# Refining a nanobody against HlyU

The nanobody in this study covered a stretch of β-strands on the bacterial transcriptional activator HlyU, along with neighbouring loops and the helical end of the chain. This surface mixes aromatic, aliphatic and charged side chains with exposed backbone.

Target sequence: MSFLKRLFGGGGGGEAAEPGNAAPAKQVEHKGFTISATPYKADGQYQTCGVVSKEVDGVVKEHKFIRADRFAGLDDAVDISIKKGIQLVDEQGERIFG

Starting nanobody sequence: QVQLQESGGGLVQAGGSLRLSCAASGRTVSSLIIGWYRQAPGKEREFVATIADGGYTDYADSVKGRFTISRDNAKNTVYLQMNSLKPEDTAVYYCAAVPPDDVYGYNRARYYAYWGQGTQVTVSS

Here is the predicted structure of the unmutated complex.
Amino acid sequence: MSFLKRLFGGGGGGEAAEPGNAAPAKQVEHKGFTISATPYKADGQYQTCGVVSKEVDGVVKEHKFIRADRFAGLDDAVDISIKKGIQLVDEQGERIFG
Amino acid sequence: QVQLQESGGGLVQAGGSLRLSCAASGRTVSSLIIGWYRQAPGKEREFVATIADGGYTDYADSVKGRFTISRDNAKNTVYLQMNSLKPEDTAVYYCAAVPPDDVYGYNRARYYAYWGQGTQVTVSS
């Protein structure tokens, strides 16, 4: 898995290499949106974090989110990040880009 | 509740560096999502960088690799180190803040509740 533009952790796991470069741990498609899980390590746990994106009229729009949930395991943080992204799309659709 | 005051702006030649400061009061910076935005004349405010309450950072593509956001909890201050400055970085820079439980979209200005007054950065060629 390439982590160059996709490194885990908020601004990076060790924090030096992660600002905006973290590779998504998982991506899914939902109703024409791409949901990317980008959890990061904070205080020995993984913070729920992700991106909802969609190409609208030739422009990729992004809503970048952090949620309060933290998990000891990376897989749990990934799963919840995806679920939260799906929830955002279901509740707000393209309004998340406004 | 939360007050923000920017400082450190000024005139600098292209290729130069500046460090902006955002001093907060009312709440600790470690309990807030802090963002930097900038606005050039005739343009809309645009996202520059963020630091989350857990220490996570992210940047606009146009500044990645040149700008670094950081936090000093003892001084209750967030910094924006701006290196390799270009004329297109000329703008008023604003510090903005929001508690994490009030916002989900950290790269969108509408999610920030508190704003500073701004500090001018001018980059001459």

All structures and outcomes here came from computed predictions, and no affinity was measured. Nanobody residues are numbered sequentially, not by an antibody scheme. Every mutation was made in the binder, and each mutant was compared with the parent sequence, the best design up to that point.

## 1. Gly54Phe and Tyr106Phe

Gly54Phe with Tyr106Phe gave what was predicted to be a far worse binder. Gly54 in CDR2 had grazed target Ala42 and Arg70, while Tyr106 in CDR3 had lain along the target strand from Lys64 to Ile66. The mutant could not be placed reliably, perhaps because position 54 lacked room for a ring or needed glycine's flexibility.

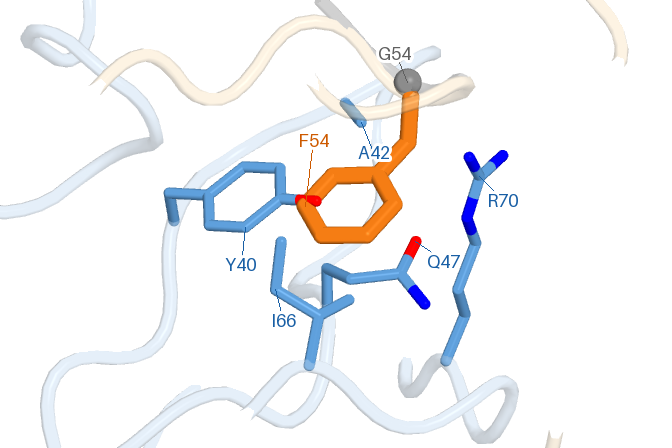
Gly54Phe overlaid on the parent's pose near target Ala42 and Arg70, with the old side chain gray, the new one orange and target residues blue. Throughout, dashed lines are the polar contacts of just the one model drawn; only those that persist from model to model count as bonds in the text.

## 2. Asp53Leu and Pro100Met

Asp53Leu and Pro100Met made the nanobody a tighter binder in the predictions. Neither original residue had made steady contact. Leu53 packed against target Arg70 and hydrogen-bonded through its backbone to target Tyr40, Met100 settled on target Ile66, and binder Tyr104 gained packing with target Leu88. Added nonpolar contact plausibly helped, though neither mutation was tested alone. This became the parent sequence.

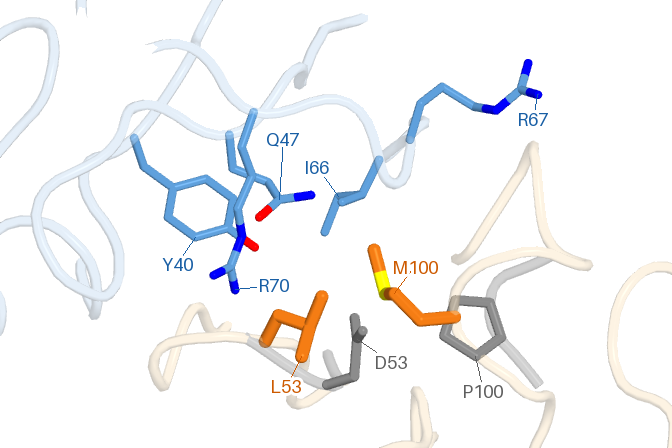
Asp53Leu and Pro100Met near target Tyr40, Ile66 and Arg70.

## 3. Thr57Arg and Gly105Ser

Introduced together, Thr57Arg and Gly105Ser were a setback for predicted binding. Like threonine, Arg57 only brushed the target loop around Pro19 and Gly20. Ser105 turned glycine's faint contacts into packing on target His63 and a hydrogen bond to the backbone of target Lys64. These gains did not explain the decline, and the pair was dropped.

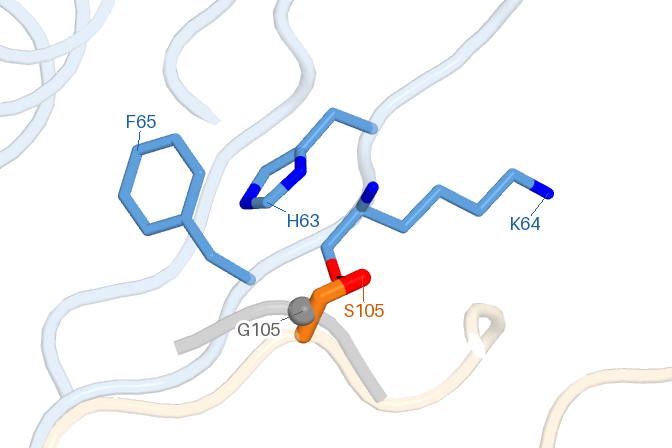
Gly105Ser beside target His63, Lys64 and Phe65.

## 4. Tyr106Phe and Tyr111Ala

For the Tyr106Phe and Tyr111Ala mutant, computed affinity declined. Phe106 kept tyrosine's packing and its backbone hydrogen bond with target Lys64, whereas Ala111 lost the packing on target His63. Binder Arg108 and Arg110 also lost contacts at the target's C-terminus, although Thr57 and Asp102 gained others. Removing the ring at 111 seemed the likelier cause, and the parent sequence stayed.

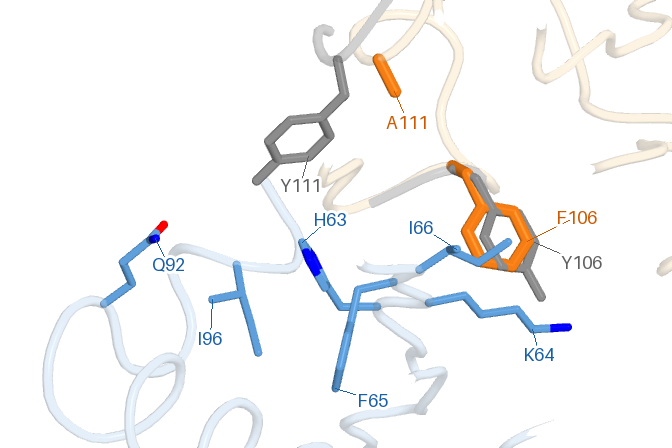
Tyr106Phe and Tyr111Ala with target His63, Lys64, Phe65 and Ile66.

## 5. Tyr56Arg and Met100Arg

Tyr56Arg and Met100Arg were predicted to make the nanobody bind far worse. Tyr56 had covered target Tyr40, Cys49 and Ile66, and Met100 had also rested on that isoleucine. No dependable complex emerged, possibly because this largely nonpolar patch could not accommodate charged groups. Neither mutation was kept.

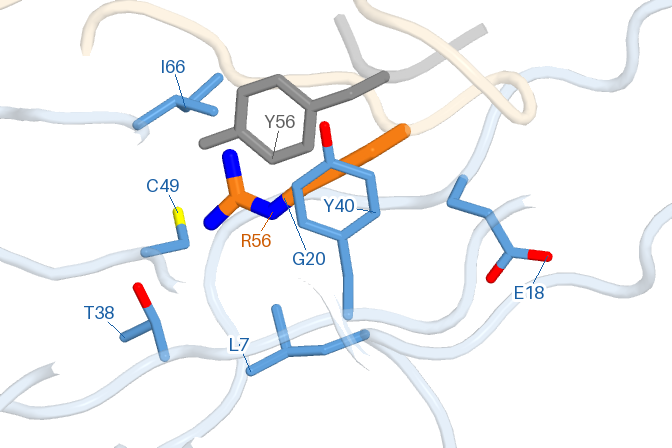
Tyr56Arg with target Tyr40, Cys49 and Ile66.

## 6. Gly55Tyr, Tyr56Trp and Asn107Thr

Gly55Tyr, Tyr56Trp and Asn107Thr rendered the modelled binder far less potent, with no trustworthy placement. Gly55 had made no steady contact, but Asn107 had hydrogen-bonded to the backbone of target Glu62 and Lys64. Threonine may have been too short for those bonds, or the added bulk may have crowded the patch under Tyr56. The mutant was set aside.

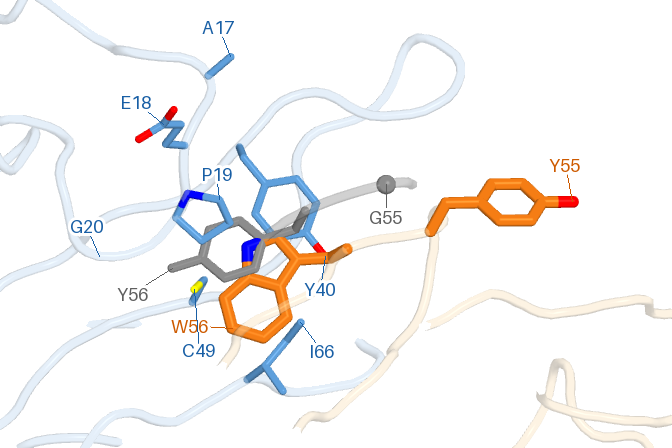
Gly55Tyr and Tyr56Trp with target Pro19, Tyr40, Cys49 and Ile66.

## 7. Leu53Ile and Arg110Tyr

Leu53Ile with Arg110Tyr yielded a design expected to bind far worse, and it was discarded. Leu53 had contacted target Tyr40 and Arg70, and Arg110 had hydrogen-bonded to the backbone of target Arg95. The new binding mode was uncertain. Isoleucine's branching near the backbone may have strained CDR2, or tyrosine may have poorly replaced a flexible hydrogen-bond donor.

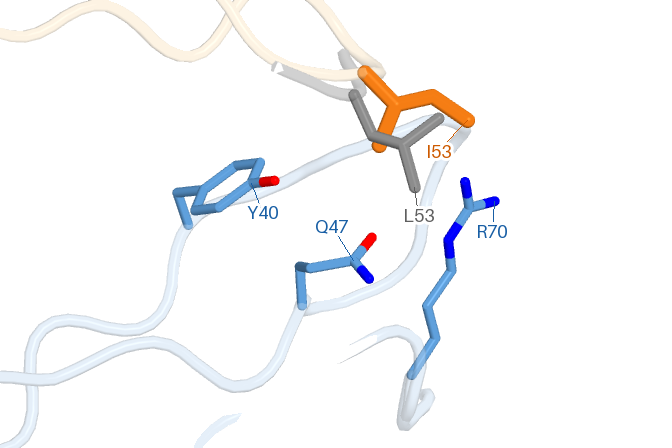
Leu53Ile with target Tyr40, Gln47 and Arg70.

## 8. Leu53Asp, Tyr56Arg and Met100Trp

Leu53Asp, Tyr56Arg and Met100Trp made predicted binding much looser. Asp53 exchanged packing for a salt bridge with target Arg70, and Trp100 reached target Gln47 as well as Ile66. Arg56, however, held only target Tyr40, losing Cys49 and Ile66. The new contacts apparently could not offset poorer coverage of that patch, and the parent sequence stood.

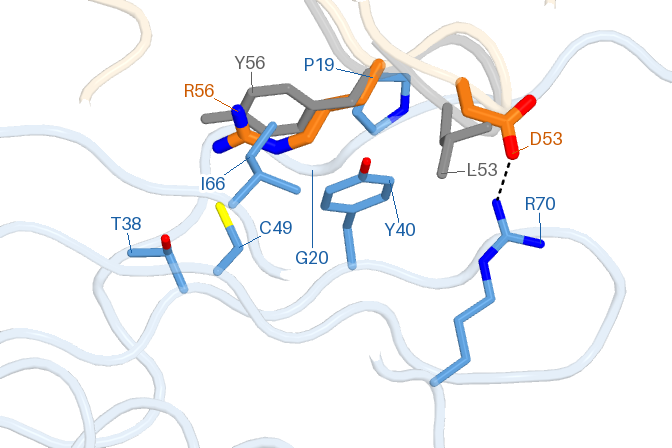
Leu53Asp and Tyr56Arg with target Tyr40, Cys49, Ile66 and Arg70.

## 9. Gly55Leu, Val103Glu and Asn107Ser

In this binder, Gly55Leu, Val103Glu and Asn107Ser were a major setback for computed binding and went no further. Val103 had lightly touched target Ile66 and Arg67, but even with that positive charge nearby, the glutamate mutant found no convincing fit. Losing Gly55's flexibility or Asn107's bonds to the target backbone could equally have been responsible.

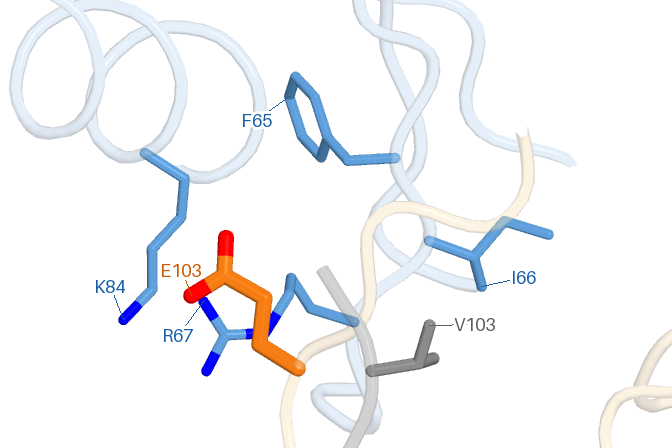
Val103Glu overlaid on the parent's pose near target Ile66, Arg67 and Lys84.

## 10. Tyr56Leu and Arg110Gln

With Tyr56Leu and Arg110Gln, predicted affinity fell sharply, and the pair was rejected. The complex was too uncertain to assign contacts. Leucine, though nonpolar, lacks the broad ring that had covered target Tyr40, Cys49 and Ile66, and glutamine may have fallen short of the backbone of target Arg95.

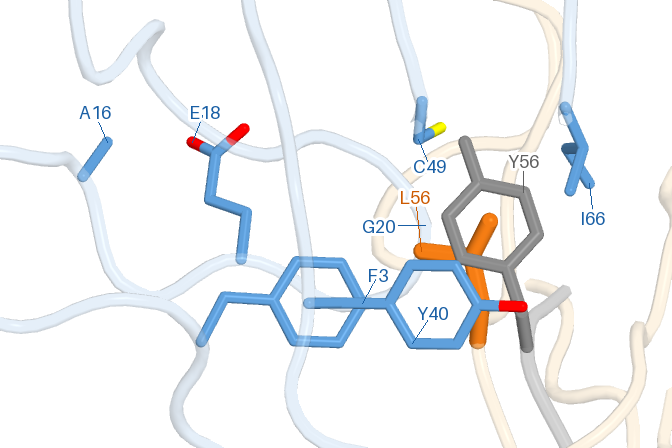
Tyr56Leu with target Tyr40, Cys49 and Ile66.

## 11. Leu53Phe and Asp58Arg

Leu53Phe and Asp58Arg were expected to make the nanobody bind far worse, and no reliable orientation was found. Asp58 had formed a salt bridge with target Lys64, so arginine probably turned attraction into repulsion. Phenylalanine may also have fitted poorly where Leu53 had met target Arg70. The parent sequence was retained.

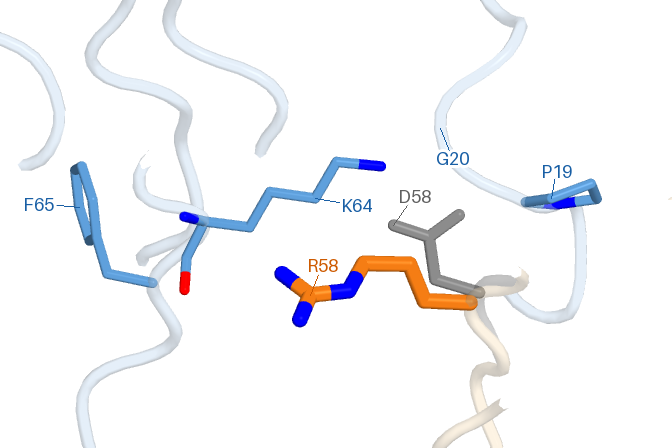
Asp58Arg overlaid on the parent's pose near target Pro19, Gly20 and Lys64.

## 12. Ile33Leu and Arg108Gln

Ile33Leu and Arg108Gln rendered the nanobody more potent in modelled binding. Leu33 in CDR1 just reached target Ile66, where isoleucine had made no steady contact. Arg108 had packed on target Phe97 and bonded to the target backbone at Phe97 and Gly98; Gln108 bonded to that backbone at Ile96 and Phe97, and to target His63.

Elsewhere, Leu53 gained packing on target Ala42, Thr57 formed a backbone hydrogen bond with target Gly20, Arg110 switched from target Arg95 to Ile96, and Met100 lost its packing. Such scattered changes suggested that the interface had resettled. This became the parent sequence.

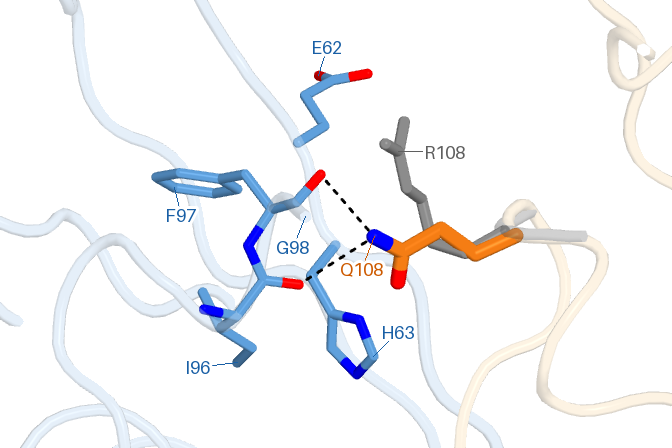
Arg108Gln with target His63, Ile96, Phe97 and Gly98.

## 13. Thr57Ala and Gln108Leu

Thr57Ala with Gln108Leu was predicted to give a worse binder. Ala57 lost the backbone bond with target Gly20, and Leu108, having no polar tip, could not reproduce glutamine's bonds to target His63, Ile96 and Phe97. The missing hydrogen bonds offered a reasonable explanation, and neither mutation was carried forward.

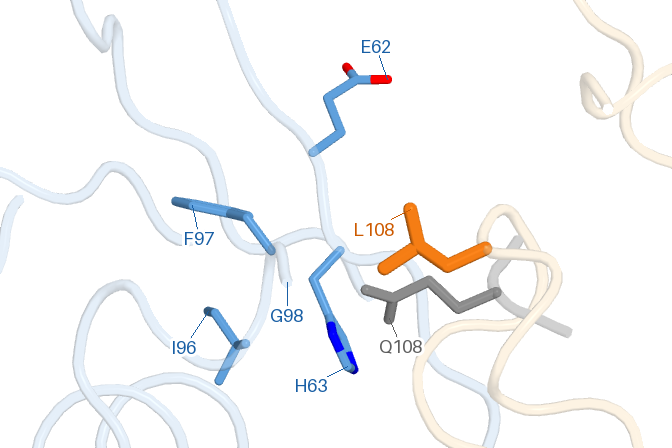
Gln108Leu with target Glu62, His63, Ile96 and Phe97.

## 14. Val103Leu, Tyr106Gln and Gln108Met

Relative to the parent sequence, Val103Leu, Tyr106Gln and Gln108Met made computed binding far looser and were abandoned. Val103 had packed on target Ile66, Tyr106 had lain along the same strand, and Gln108 had supplied hydrogen bonds. With no credible complex to inspect, the lost ring and lost amide were only suspects.

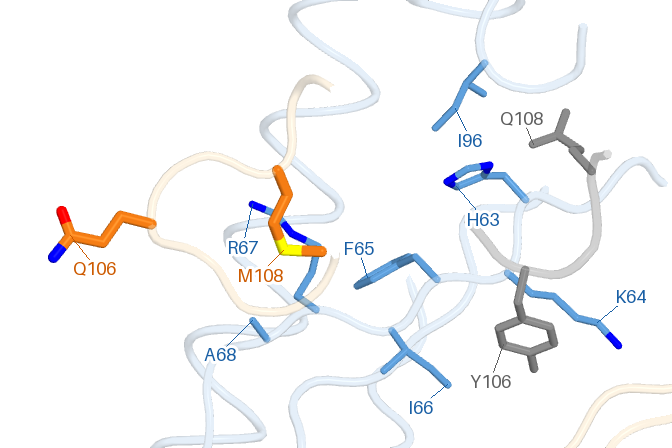
Tyr106Gln and Gln108Met overlaid on the parent's pose near target His63, Lys64, Ile66 and Ile96.

## 15. Tyr56Leu, Tyr104Ser and Tyr106Lys

Introduced together, Tyr56Leu, Tyr104Ser and Tyr106Lys were a severe setback for predicted binding, leaving the binder's position unresolved. Tyr104 had packed on target Arg67 and Leu88, while the other two tyrosines had both met target Ile66. Stripping away so much aromatic surface probably undermined the interface, and the parent sequence stayed.

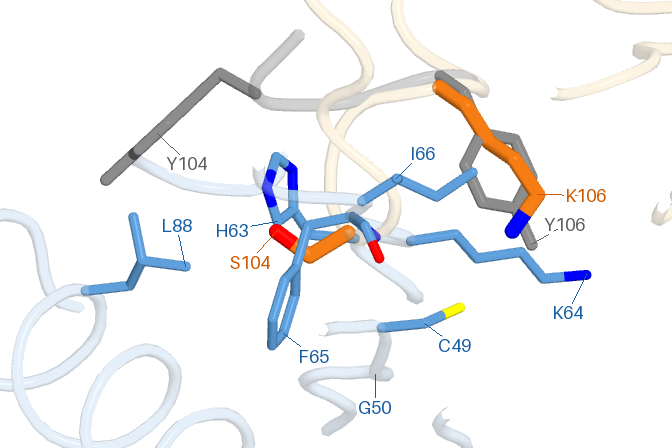
Tyr104Ser and Tyr106Lys overlaid on the parent's pose near target Lys64, Phe65, Ile66 and Leu88.

## 16. Thr57Trp and Tyr111His

For the Thr57Trp and Tyr111His mutant, modelled affinity dropped steeply. Trp57 traded the backbone bond with target Gly20 for packing on target Gly14 and Pro19, while His111 only skimmed target His63. Binder Leu33 and Met100 gained packing, but Leu53, Val103 and Tyr104 each lost some. As in mutant 4, a smaller residue at 111 may have contributed. The pair was not kept.

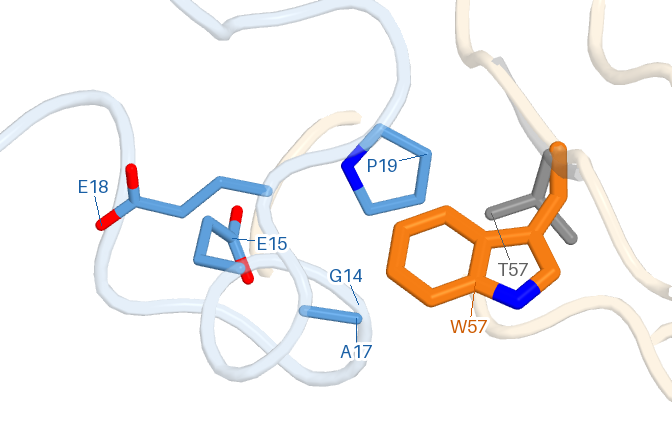
Thr57Trp near target Gly14 and Pro19, with the parent binder overlaid on the new pose.

## 17. Thr57Arg, Gly105Ser and Gln108Arg

Thr57Arg, Gly105Ser and Gln108Arg were predicted to make the nanobody bind better, and all were kept. Where glycine had made only glancing contact, Ser105 packed on target His63 and hydrogen-bonded to it and to the backbone of target Lys64. Arg108 gave up the histidine bond but packed on target Phe97 and bonded to the target backbone at Glu62 and Phe97. These gains apparently outweighed the bonds lost from position 57 to target Gly20 and from Arg110 to target Ile96.

This mutant differed from mutant 3 only by Ile33Leu, so that subtle change was beneficial in this background, perhaps by adjusting how the loops sat.

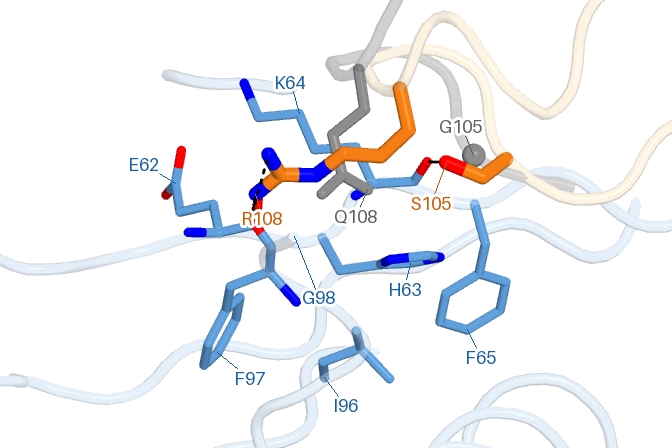
Gly105Ser and Gln108Arg with target Glu62, His63, Lys64 and Phe97.

## What HlyU wants from a binder

Mutant 17 was the best design, with a confidently modelled interface and far better predicted binding than the start. It carried Ile33Leu, Asp53Leu, Thr57Arg, Pro100Met and Gly105Ser.

Final sequence: QVQLQESGGGLVQAGGSLRLSCAASGRTVSSLLIGWYRQAPGKEREFVATIALGGYRDYADSVKGRFTISRDNAKNTVYLQMNSLKPEDTAVYYCAAVPMDDVYSYNRARYYAYWGQGTQVTVSS

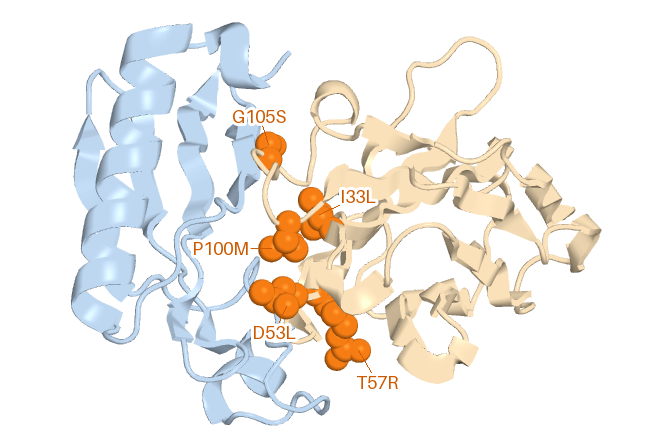
The final complex, with the target pale blue, the binder pale orange and side chains that differ from the start as orange spheres.

The predictions favored a CDR3 running along the target strand from Glu62 to Ile66. Binder Tyr104 and Tyr106 supplied backbone pairing and aromatic packing, the small polar Ser105 and Asn107 added hydrogen bonds, and Tyr111 covered target His63. Hydrogen-bond donors suited the target's C-terminal backbone: arginine or glutamine at 108, and arginine at 110.

In CDR2, they favored Tyr56 on the target's Tyr40, Cys49 and Ile66 patch, Asp58 opposite target Lys64, and Leu53 against target Arg70. Leucine was preferred at 33 in CDR1 despite little direct contact.

They disfavored mutants that replaced Tyr56 or Asn107, enlarged Gly54 or Gly55, reversed the charge at 58, made 108 nonpolar or shrank the contacting CDR3 tyrosines. Because those mutations came in combinations, each warning is an inference about the individual position.